User: The target is a bacterial MoaD/ThiS family protein, possibly a single domain of it, and the binder is a nanobody.

Target sequence: MITIDLKLFVTLSKYLPEDGGCLEIQKGTTVENLILDFGIPLDLVKLIFINGKKEDLGYQLDHNDRVGLFPPVGGG

Starting nanobody: EVQLLESGGGEVQPGGSLRLSCAASGFTISDTGMSWYRQAPGKQREWVSTINIVGRPLYAESVKGRFTISRDNAKNTLYLQMSSLRAEDTAVYYCATYYAPDGNDPKGGLRRYWGQGTLVTVKP

Backbone model:
């Protein structure tokens, strides 16, 4: 198991019970796995940031990764 | 503690139907998203469907129109109604969720929980 810090921005925040926070996941979990597990349609995730860098859906998460998911809408 | 208990698997003919159940205990299923995954022999576990926290379902393309995910919040149970079953649907089916089992943990983390799986076999 590994731990990441997940934040869902703007309209995506409604898919978590809280505003985000620490998440324990199995090693080998990708960003796509998380998005699908929370029931977020893939086309609603425009940008993926891991530790301040843009990444793709296939990025495999590591311990202590800071993950930000952003929708296509502006305003943020 | 948090437990997920799948049932409803079995053998079925092509074109047949099965309903899988996932009884949850130790948490309220409406507080999080719930997912079904499956793993066929020799293949990686693949996502099948998720019902999200607001109750909207999502499906993998391979099952769209044939499978229906639902939940009964009063019974704390997740369902997967499978119809028009095909040989490629043969797999062990797992329910899964993320849940925070201890709200006083200062790291306040969601943990991944899996059921033990239920086998679905579609015979020729």
């Amino acid at each position: 198991m590994i731990t990441i810090d997940l934040k869902l921005f703007v309209t995506l925040s409604k898919y978590l019970p809280e505003d985000g926070g620490c998440l324990e996941i199995q090693k080998g979990t990708t960003v796509e796995n998380l998005i699908l597990d929370f029931g977020i349609p893939l086309d609603l995730v425009k940008l993926i940031f891991i530790n301040g860098k843009k990444e793709d859906l296939g990025y495999q998460l590591d311990h202590n990764d800071r993950v930000g998911l952003f929708p296509p809408v502006g305003g943020g | 503690e948090v437990q997920l208990l799948e049932s409803g698997g079995g053998e079925v003919q092509p074109g047949g139907s099965l309903r899988l159940s996932c009884a949850a205990s130790g948490f309220t299923i409406s507080d999080t998203g719930m997912s079904w995954y499956r793993q066929a022999p020799g293949k990686q576990r693949e996502w099948v469907s998720t019902i999200n926290i607001v109750g909207r379902p999502l499906y993998a393309e391979s099952v769209k129109g044939r499978f229906t995910i639902s939940r009964d919040n009063a019974k704390n149970t997740l369902y997967l109604q499978m119809s028009s079953l095909r040989a490629e649907d043969t797999a062990v089916y797992y329910c899964a969720t993320y849940y925070a089992p201890d709200g006083n943990d200062p790291k306040g983390g969601l943990r991944r929980y899996w059921g033990q799986g239920t086998l679905v076999t579609v015979k020729p």

What does the site look like?

Advisor: The target offers a strand from Gly20 to Ile25, a helix carrying Leu36, Asp37 and Phe38, the loop from Gly39 to Pro41, and a patch from Lys14 to Pro17. Numbering runs sequentially along each chain, with no antibody scheme. All structures and effects on binding here are a model's predictions, not measurements.

User: Binder Gly109, in CDR3, only grazes target Cys22. Is G109T bad news for binding?

Advisor: No, good news: predicted binding rises sharply, and this design becomes the current lead. Thr109 rests against target Cys22 and Glu24. Threonine suits extended backbones, so it probably steadies this stretch while adding surface against the target strand.

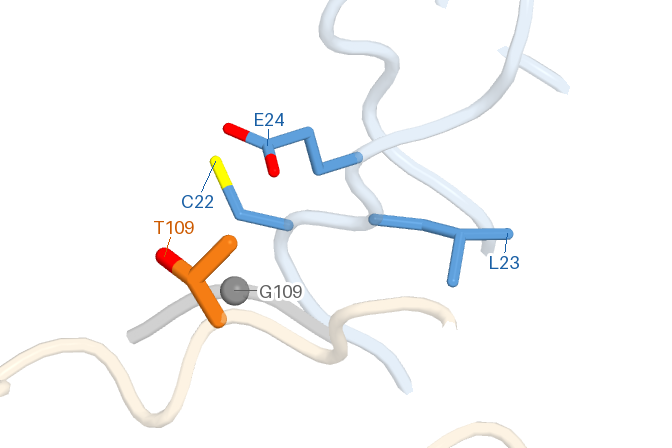
G109T beside target Cys22, Leu23 and Glu24, with the old side chain gray, the new one orange and target residues blue. Each close-up shows one of several predicted models, with close polar atoms joined by dashes; the text counts only contacts that most of the models share.

User: Binder Gly33, in CDR1, has no steady target contact. Is G33A an upgrade?

Advisor: Yes, a predicted upgrade, and it joins the current lead. The new methyl group meets target Phe38, probably filling a small hydrophobic gap beside the ring.

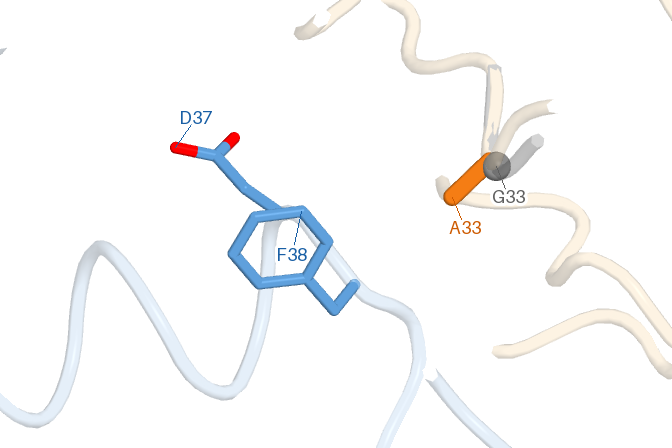
G33A with target Asp37 and Phe38.

User: Binder Ser35, in CDR1, brushes target Leu36 and Asp37. Compared with the current lead, does S35T improve binding?

Advisor: No, predicted binding is on a par, so serine stays. Thr35 hydrogen-bonds to the backbone of target Asp37, which may only repay the cost of displacing water.

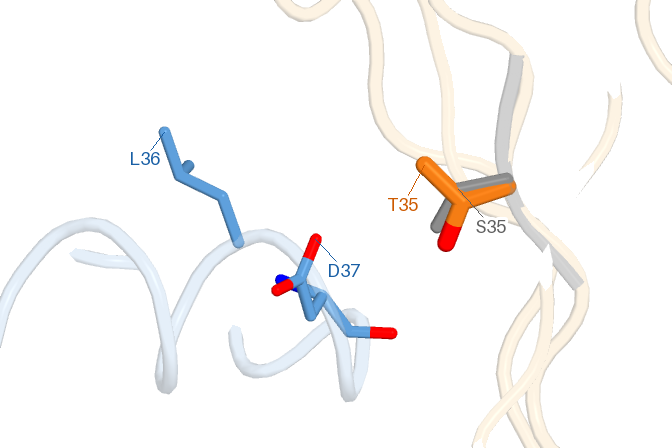
S35T with target Leu36 and Asp37.

User: In CDR2, Leu58 touches target Gly39 and Pro41. In CDR3, Tyr98 touches target Ile25, Asp37 and Phe38, while Leu110 touches target Leu23 and pairs its backbone with Cys22 and Glu24. Rate L58N, Y98I and L110Y together: helps, hurts, or neutral?

Advisor: Hurts badly, by prediction. Asn58 merely skims target Leu36, and Ile98 loses target Ile25. Tyr110 keeps the old contacts and adds target Leu16. Lost packing at 58 and 98 is a plausible cause, though no substitution is isolated.

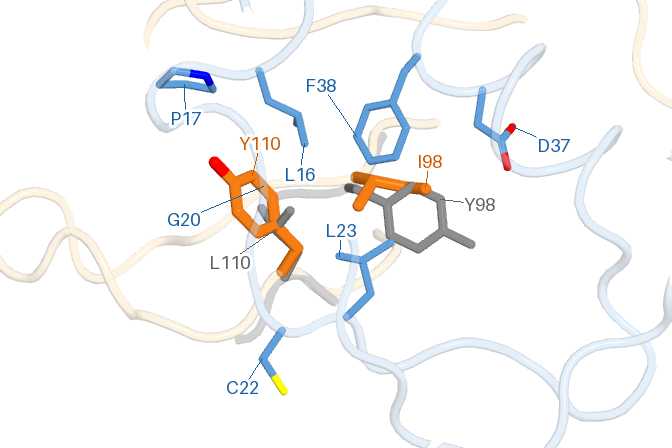
L110Y and Y98I with target Leu16, Leu23, Asp37 and Phe38.

User: Binder Thr50, in CDR2, hydrogen-bonds to the backbone of target Leu36 and lies against Gly39. Is T50L bad news?

Advisor: Yes, predicted binding suffers greatly. Leu50 touches target Phe38 and Gly39, but the hydrogen bond is gone, and binder Leu58 leaves target Pro41. Despite some contacts gained elsewhere, this spot seems to need a small polar side chain.

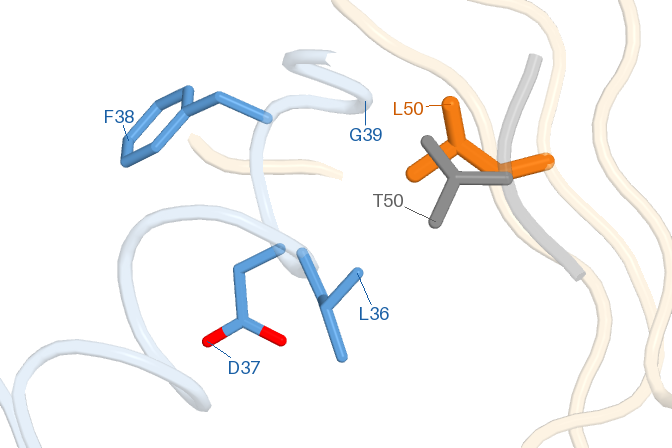
T50L with target Leu36 through Gly39.

User: Binder Arg112, in CDR3, forms a salt bridge with target Asp37, which binder Ser35 brushes, and binder Leu110 lies along the target strand. Is S35R with L110F and R112Y an upgrade?

Advisor: No, a steep predicted downgrade. The nanobody cannot be placed reliably, so its new contacts are unknown. Removing the salt bridge and crowding position 35 could both contribute.

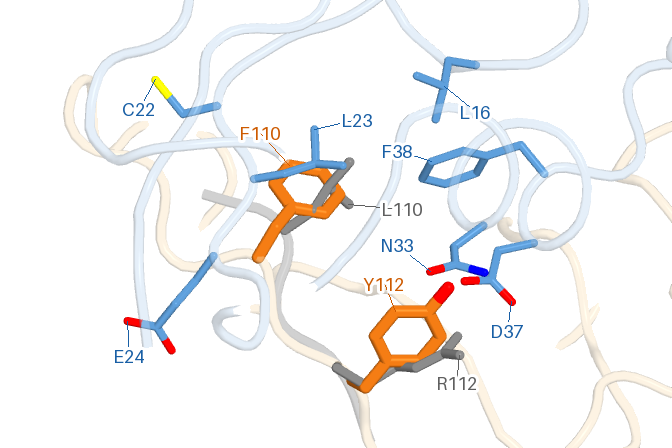
L110F and R112Y laid onto the earlier design's pose, with target Cys22, Leu23, Glu24 and Asp37.

User: Binder Ala33 touches target Phe38, with binder Ser35 near the same helix. Asn52, in CDR2, contacts target Tyr15 and Gly39, hydrogen-bonding to the latter's backbone. Do A33L, S35Y and N52S together improve on the current lead?

Advisor: No, predicted binding declines sharply, and no trustworthy arrangement emerges. Two enlarged CDR1 side chains may crowd the target helix, but the three effects cannot be separated.

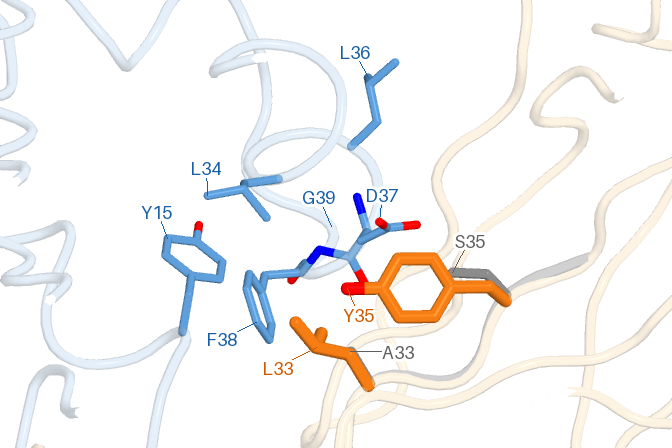
S35Y and A33L laid onto the earlier design's pose, with target Tyr15, Leu36, Asp37 and Phe38.

User: Binder Thr50 bonds to the backbone of target Leu36, while CDR3's Arg111 and Arg112 form salt bridges with target Glu24 and Asp37, respectively. How do you rate T50Y with R111H and R112K?

Advisor: It hurts severely in the prediction, leaving the binding geometry uncertain. Tyrosine may be too large for position 50, and histidine, being mostly uncharged, is probably a poor partner for glutamate.

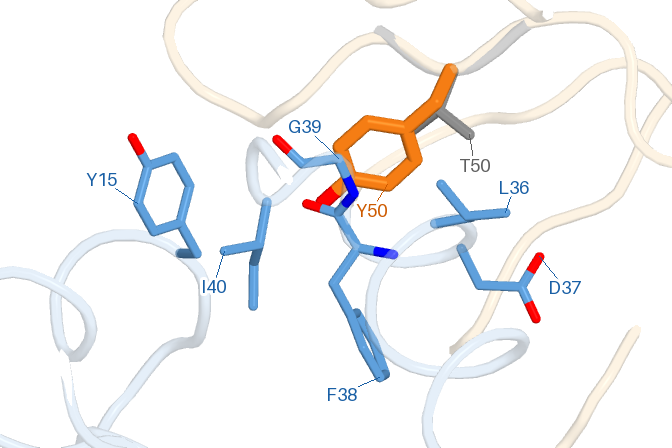
T50Y laid onto the earlier design's pose, with target Tyr15 and Leu36 through Ile40.

User: Binder Ala33 sits against target Phe38. Is A33Y alone bad news?

Advisor: Yes, modelled binding suffers heavily. Tyr33 reaches target Tyr15, Leu16 and Phe38 and bonds to the Tyr15 backbone, while binder Ile53 loses target Leu16. A gap that suits a methyl group probably cannot take a ring without disturbing its neighbors.

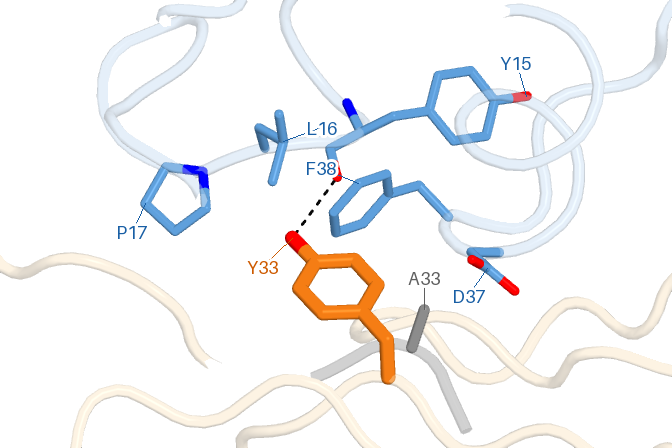
A33Y with target Tyr15, Leu16 and Phe38.

User: Binder Tyr98 spans target Ile25, Asp37 and Phe38. Is Y98T an upgrade?

Advisor: No, a predicted downgrade. Of those partners, Thr98 keeps only Phe38. It seems too short to bridge the target's strand and helix.

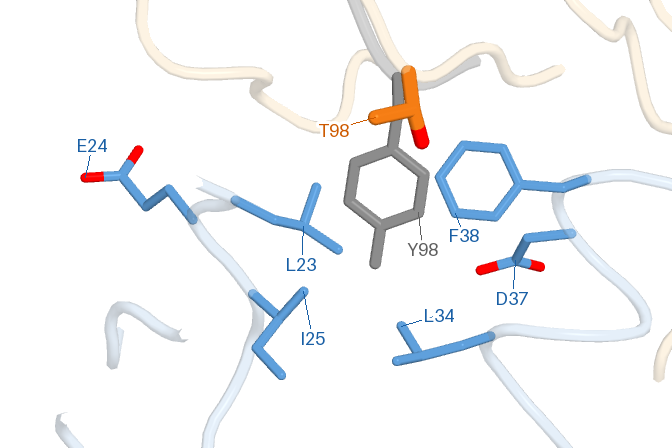
Y98T with target Ile25, Asp37 and Phe38.

User: Binder Gly108, in CDR3, hardly reaches target Cys22. Does G108P improve on the current lead?

Advisor: No, expected binding is about level, so glycine stays. Pro108 is just as peripheral, which may explain the tolerance. Binder Tyr37 stops packing against target Asp37, apparently at little cost.

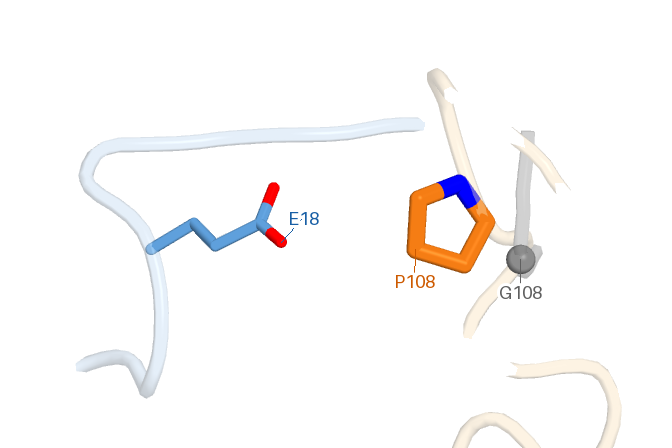
G108P with target Glu18.

User: Binder Ser35 and Gly108 skim the target's helix and strand, respectively, and binder Leu110 rests on target Leu23. Rate S35F with G108Y and L110K.

Advisor: It hurts predicted binding greatly. Phe35 meets target Phe38, Tyr108 stays marginal, and Lys110 keeps the strand contacts while bonding to the backbone of target Gly20. The nanobody shifts, separating its Ala33 from target Phe38 and its Trp47 from target Leu36. Bulk at 35 may be responsible, though it is not tested alone.

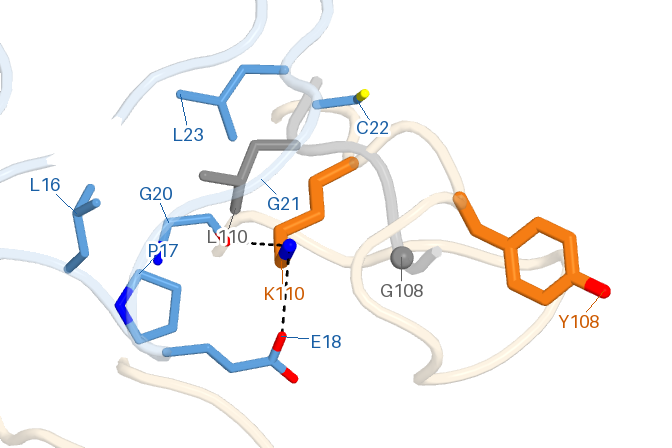
L110K and G108Y with target Gly20, Cys22 and Leu23.

User: Binder Ile53, in CDR2, nestles against target Leu16 and Pro17. Is I53F bad news?

Advisor: Yes, predicted binding suffers. Phe53 retains only target Pro17, suggesting that a flat ring fits this loop less well than a branched aliphatic chain.

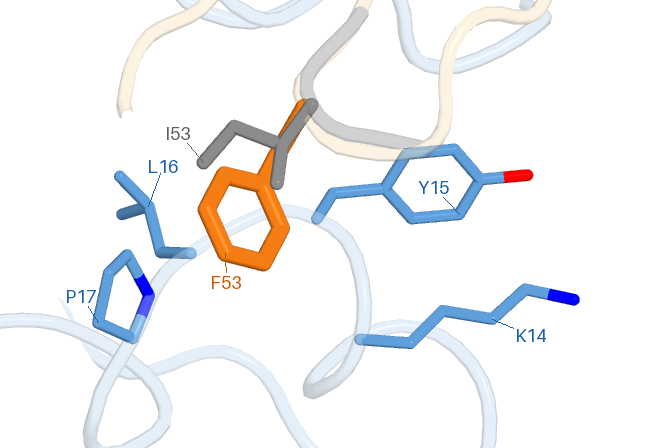
I53F with target Lys14 through Pro17.

User: Binder Arg56, in CDR2, has only a glancing contact with target Pro41. Is R56K an upgrade?

Advisor: No, more of a sidegrade in the prediction, and it is not kept. Lys56 finds no steady partner, so this position probably contributes little.

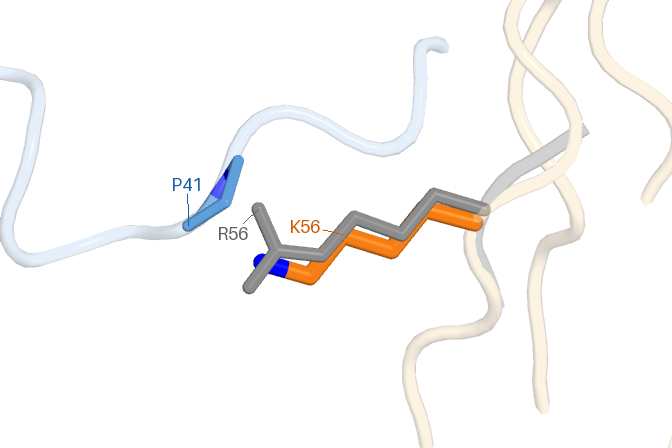
R56K with target Pro41.

User: Binder Val54, in CDR2, grazes target Lys14. Binder Tyr98 bridges strand and helix, and binder Arg112 pairs with target Asp37. Do V54I, Y98S and R112K together improve on the current lead?

Advisor: No, computed binding declines steeply, and the nanobody shifts. Ile54 meets target Tyr15, and Lys112 keeps the salt bridge. Ser98 touches target Phe38 and bonds to the Asp37 backbone but loses Ile25. Losing the ring is a likely contributor, given Y98T.

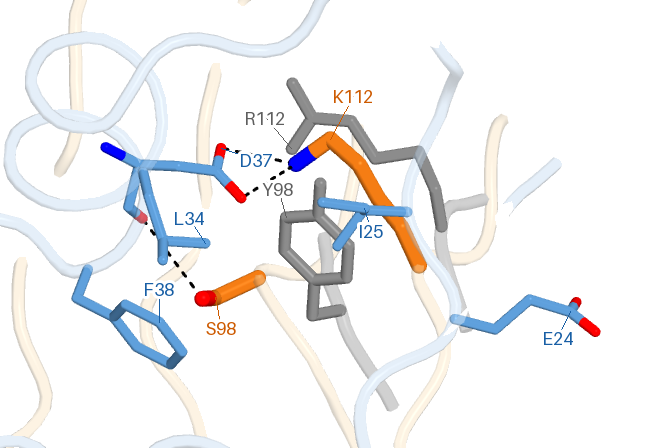
Y98S and R112K with target Ile25, Asp37 and Phe38.

User: Binder Thr50 offers its hydroxyl to the backbone of target Leu36. Rate T50N: helps, hurts, or neutral?

Advisor: Hurts, as modelled. Asn50 still lies against target Gly39 but bonds to the backbones of Asp37 and Gly39 instead of Leu36. Polarity alone seems insufficient, and threonine's shape and reach probably matter too.

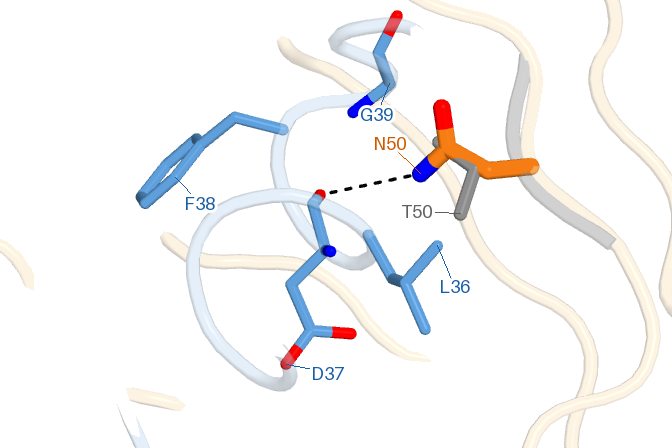
T50N with target Leu36, Asp37 and Gly39.

User: Binder Asn52 touches target Tyr15 and bonds to Gly39, binder Arg56 skims target Pro41, and binder Leu110 rests on target Leu23. Is N52S with R56S and L110Y bad news?

Advisor: No, good news: predicted binding rises, and all three enter the current lead. Ser52 still touches target Tyr15 and Gly39 without the hydrogen bond, and Ser56 only brushes them. Tyr110 keeps the strand contacts and adds target Leu16, while binder Ile53 trades that residue for target Tyr15. The larger ring may cover more hydrophobic surface, but the credit belongs to the set. N52S and L110Y also appear in poorly ranked designs, so accompanying substitutions matter.

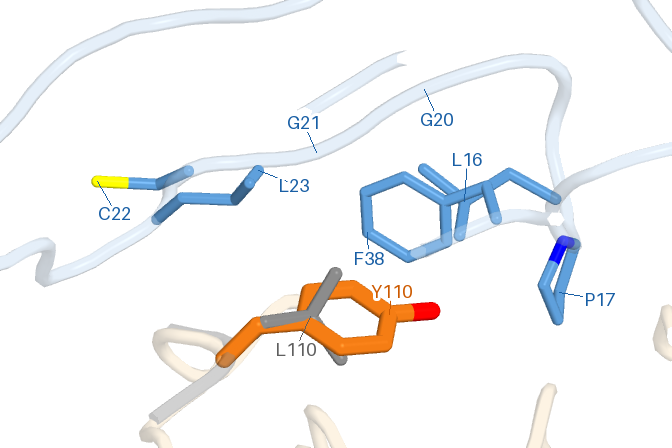
L110Y with target Leu16, Cys22 and Leu23.

User: Binder Lys107, in CDR3, makes no lasting target contact. Is K107N an upgrade?

Advisor: No, a large predicted downgrade. Asn107 has no steady partner either. Binder Tyr98 loses a contact with target Leu34, and binder Ile53 regains target Leu16, but these small changes do not explain the drop.

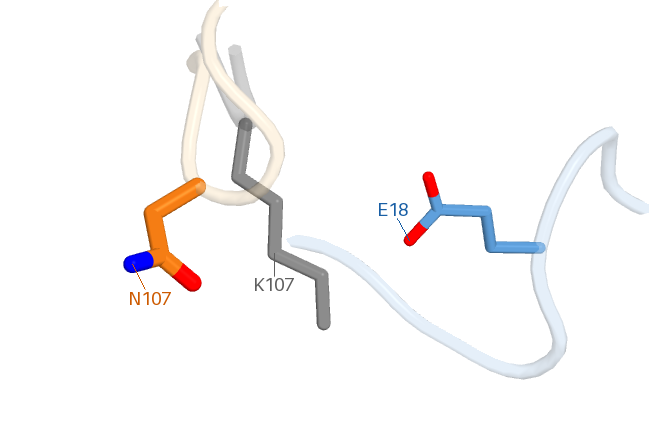
K107N with target Glu18.

User: Which design is best overall?

Advisor: The one carrying G33A, N52S, R56S, G109T and L110Y. It is predicted to bind far better than the start, with a confidently modelled interface.

Its sequence: EVQLLESGGGEVQPGGSLRLSCAASGFTISDTAMSWYRQAPGKQREWVSTISIVGSPLYAESVKGRFTISRDNAKNTLYLQMSSLRAEDTAVYYCATYYAPDGNDPKGTYRRYWGQGTLVTVKP

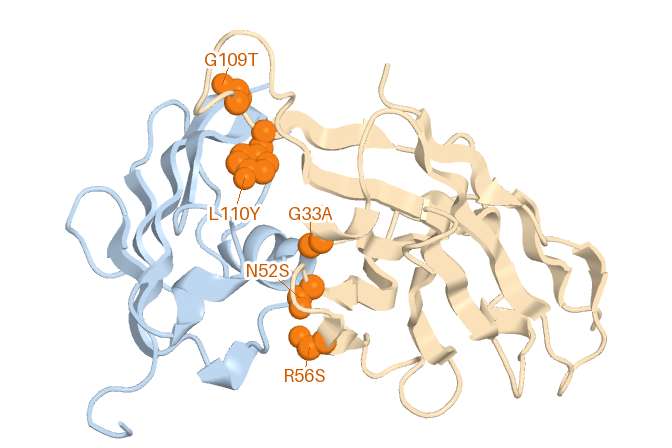
The whole final complex, with the target pale blue, the binder pale orange and side chains that differ from the start as orange spheres.

User: What does this target want from a binder?

Advisor: Along the target strand, the predictions favor threonine at binder position 109 and backbone pairing from 110, where tyrosine also reaches target Leu16. They favor Tyr98 spanning strand and helix, and the best design retains Arg111 and Arg112 opposite target Glu24 and Asp37.

Around the helix, they favor a small alanine at binder position 33 against target Phe38 and threonine at 50 bonding to the backbone of target Leu36. Framework Tyr37 and Trp47 hold target Asp37 and Leu36, while the binder's aliphatic Ile53 and Leu58 cover the neighboring loops.

They argue against a large ring at binder positions 33 or 53, shortening Tyr98, replacing Thr50, or changing Lys107 to asparagine. Bulk at 35 also looks risky, though that evidence comes only from combined substitutions. Near the target helix, a side chain that fits appears to matter more than one that adds contacts.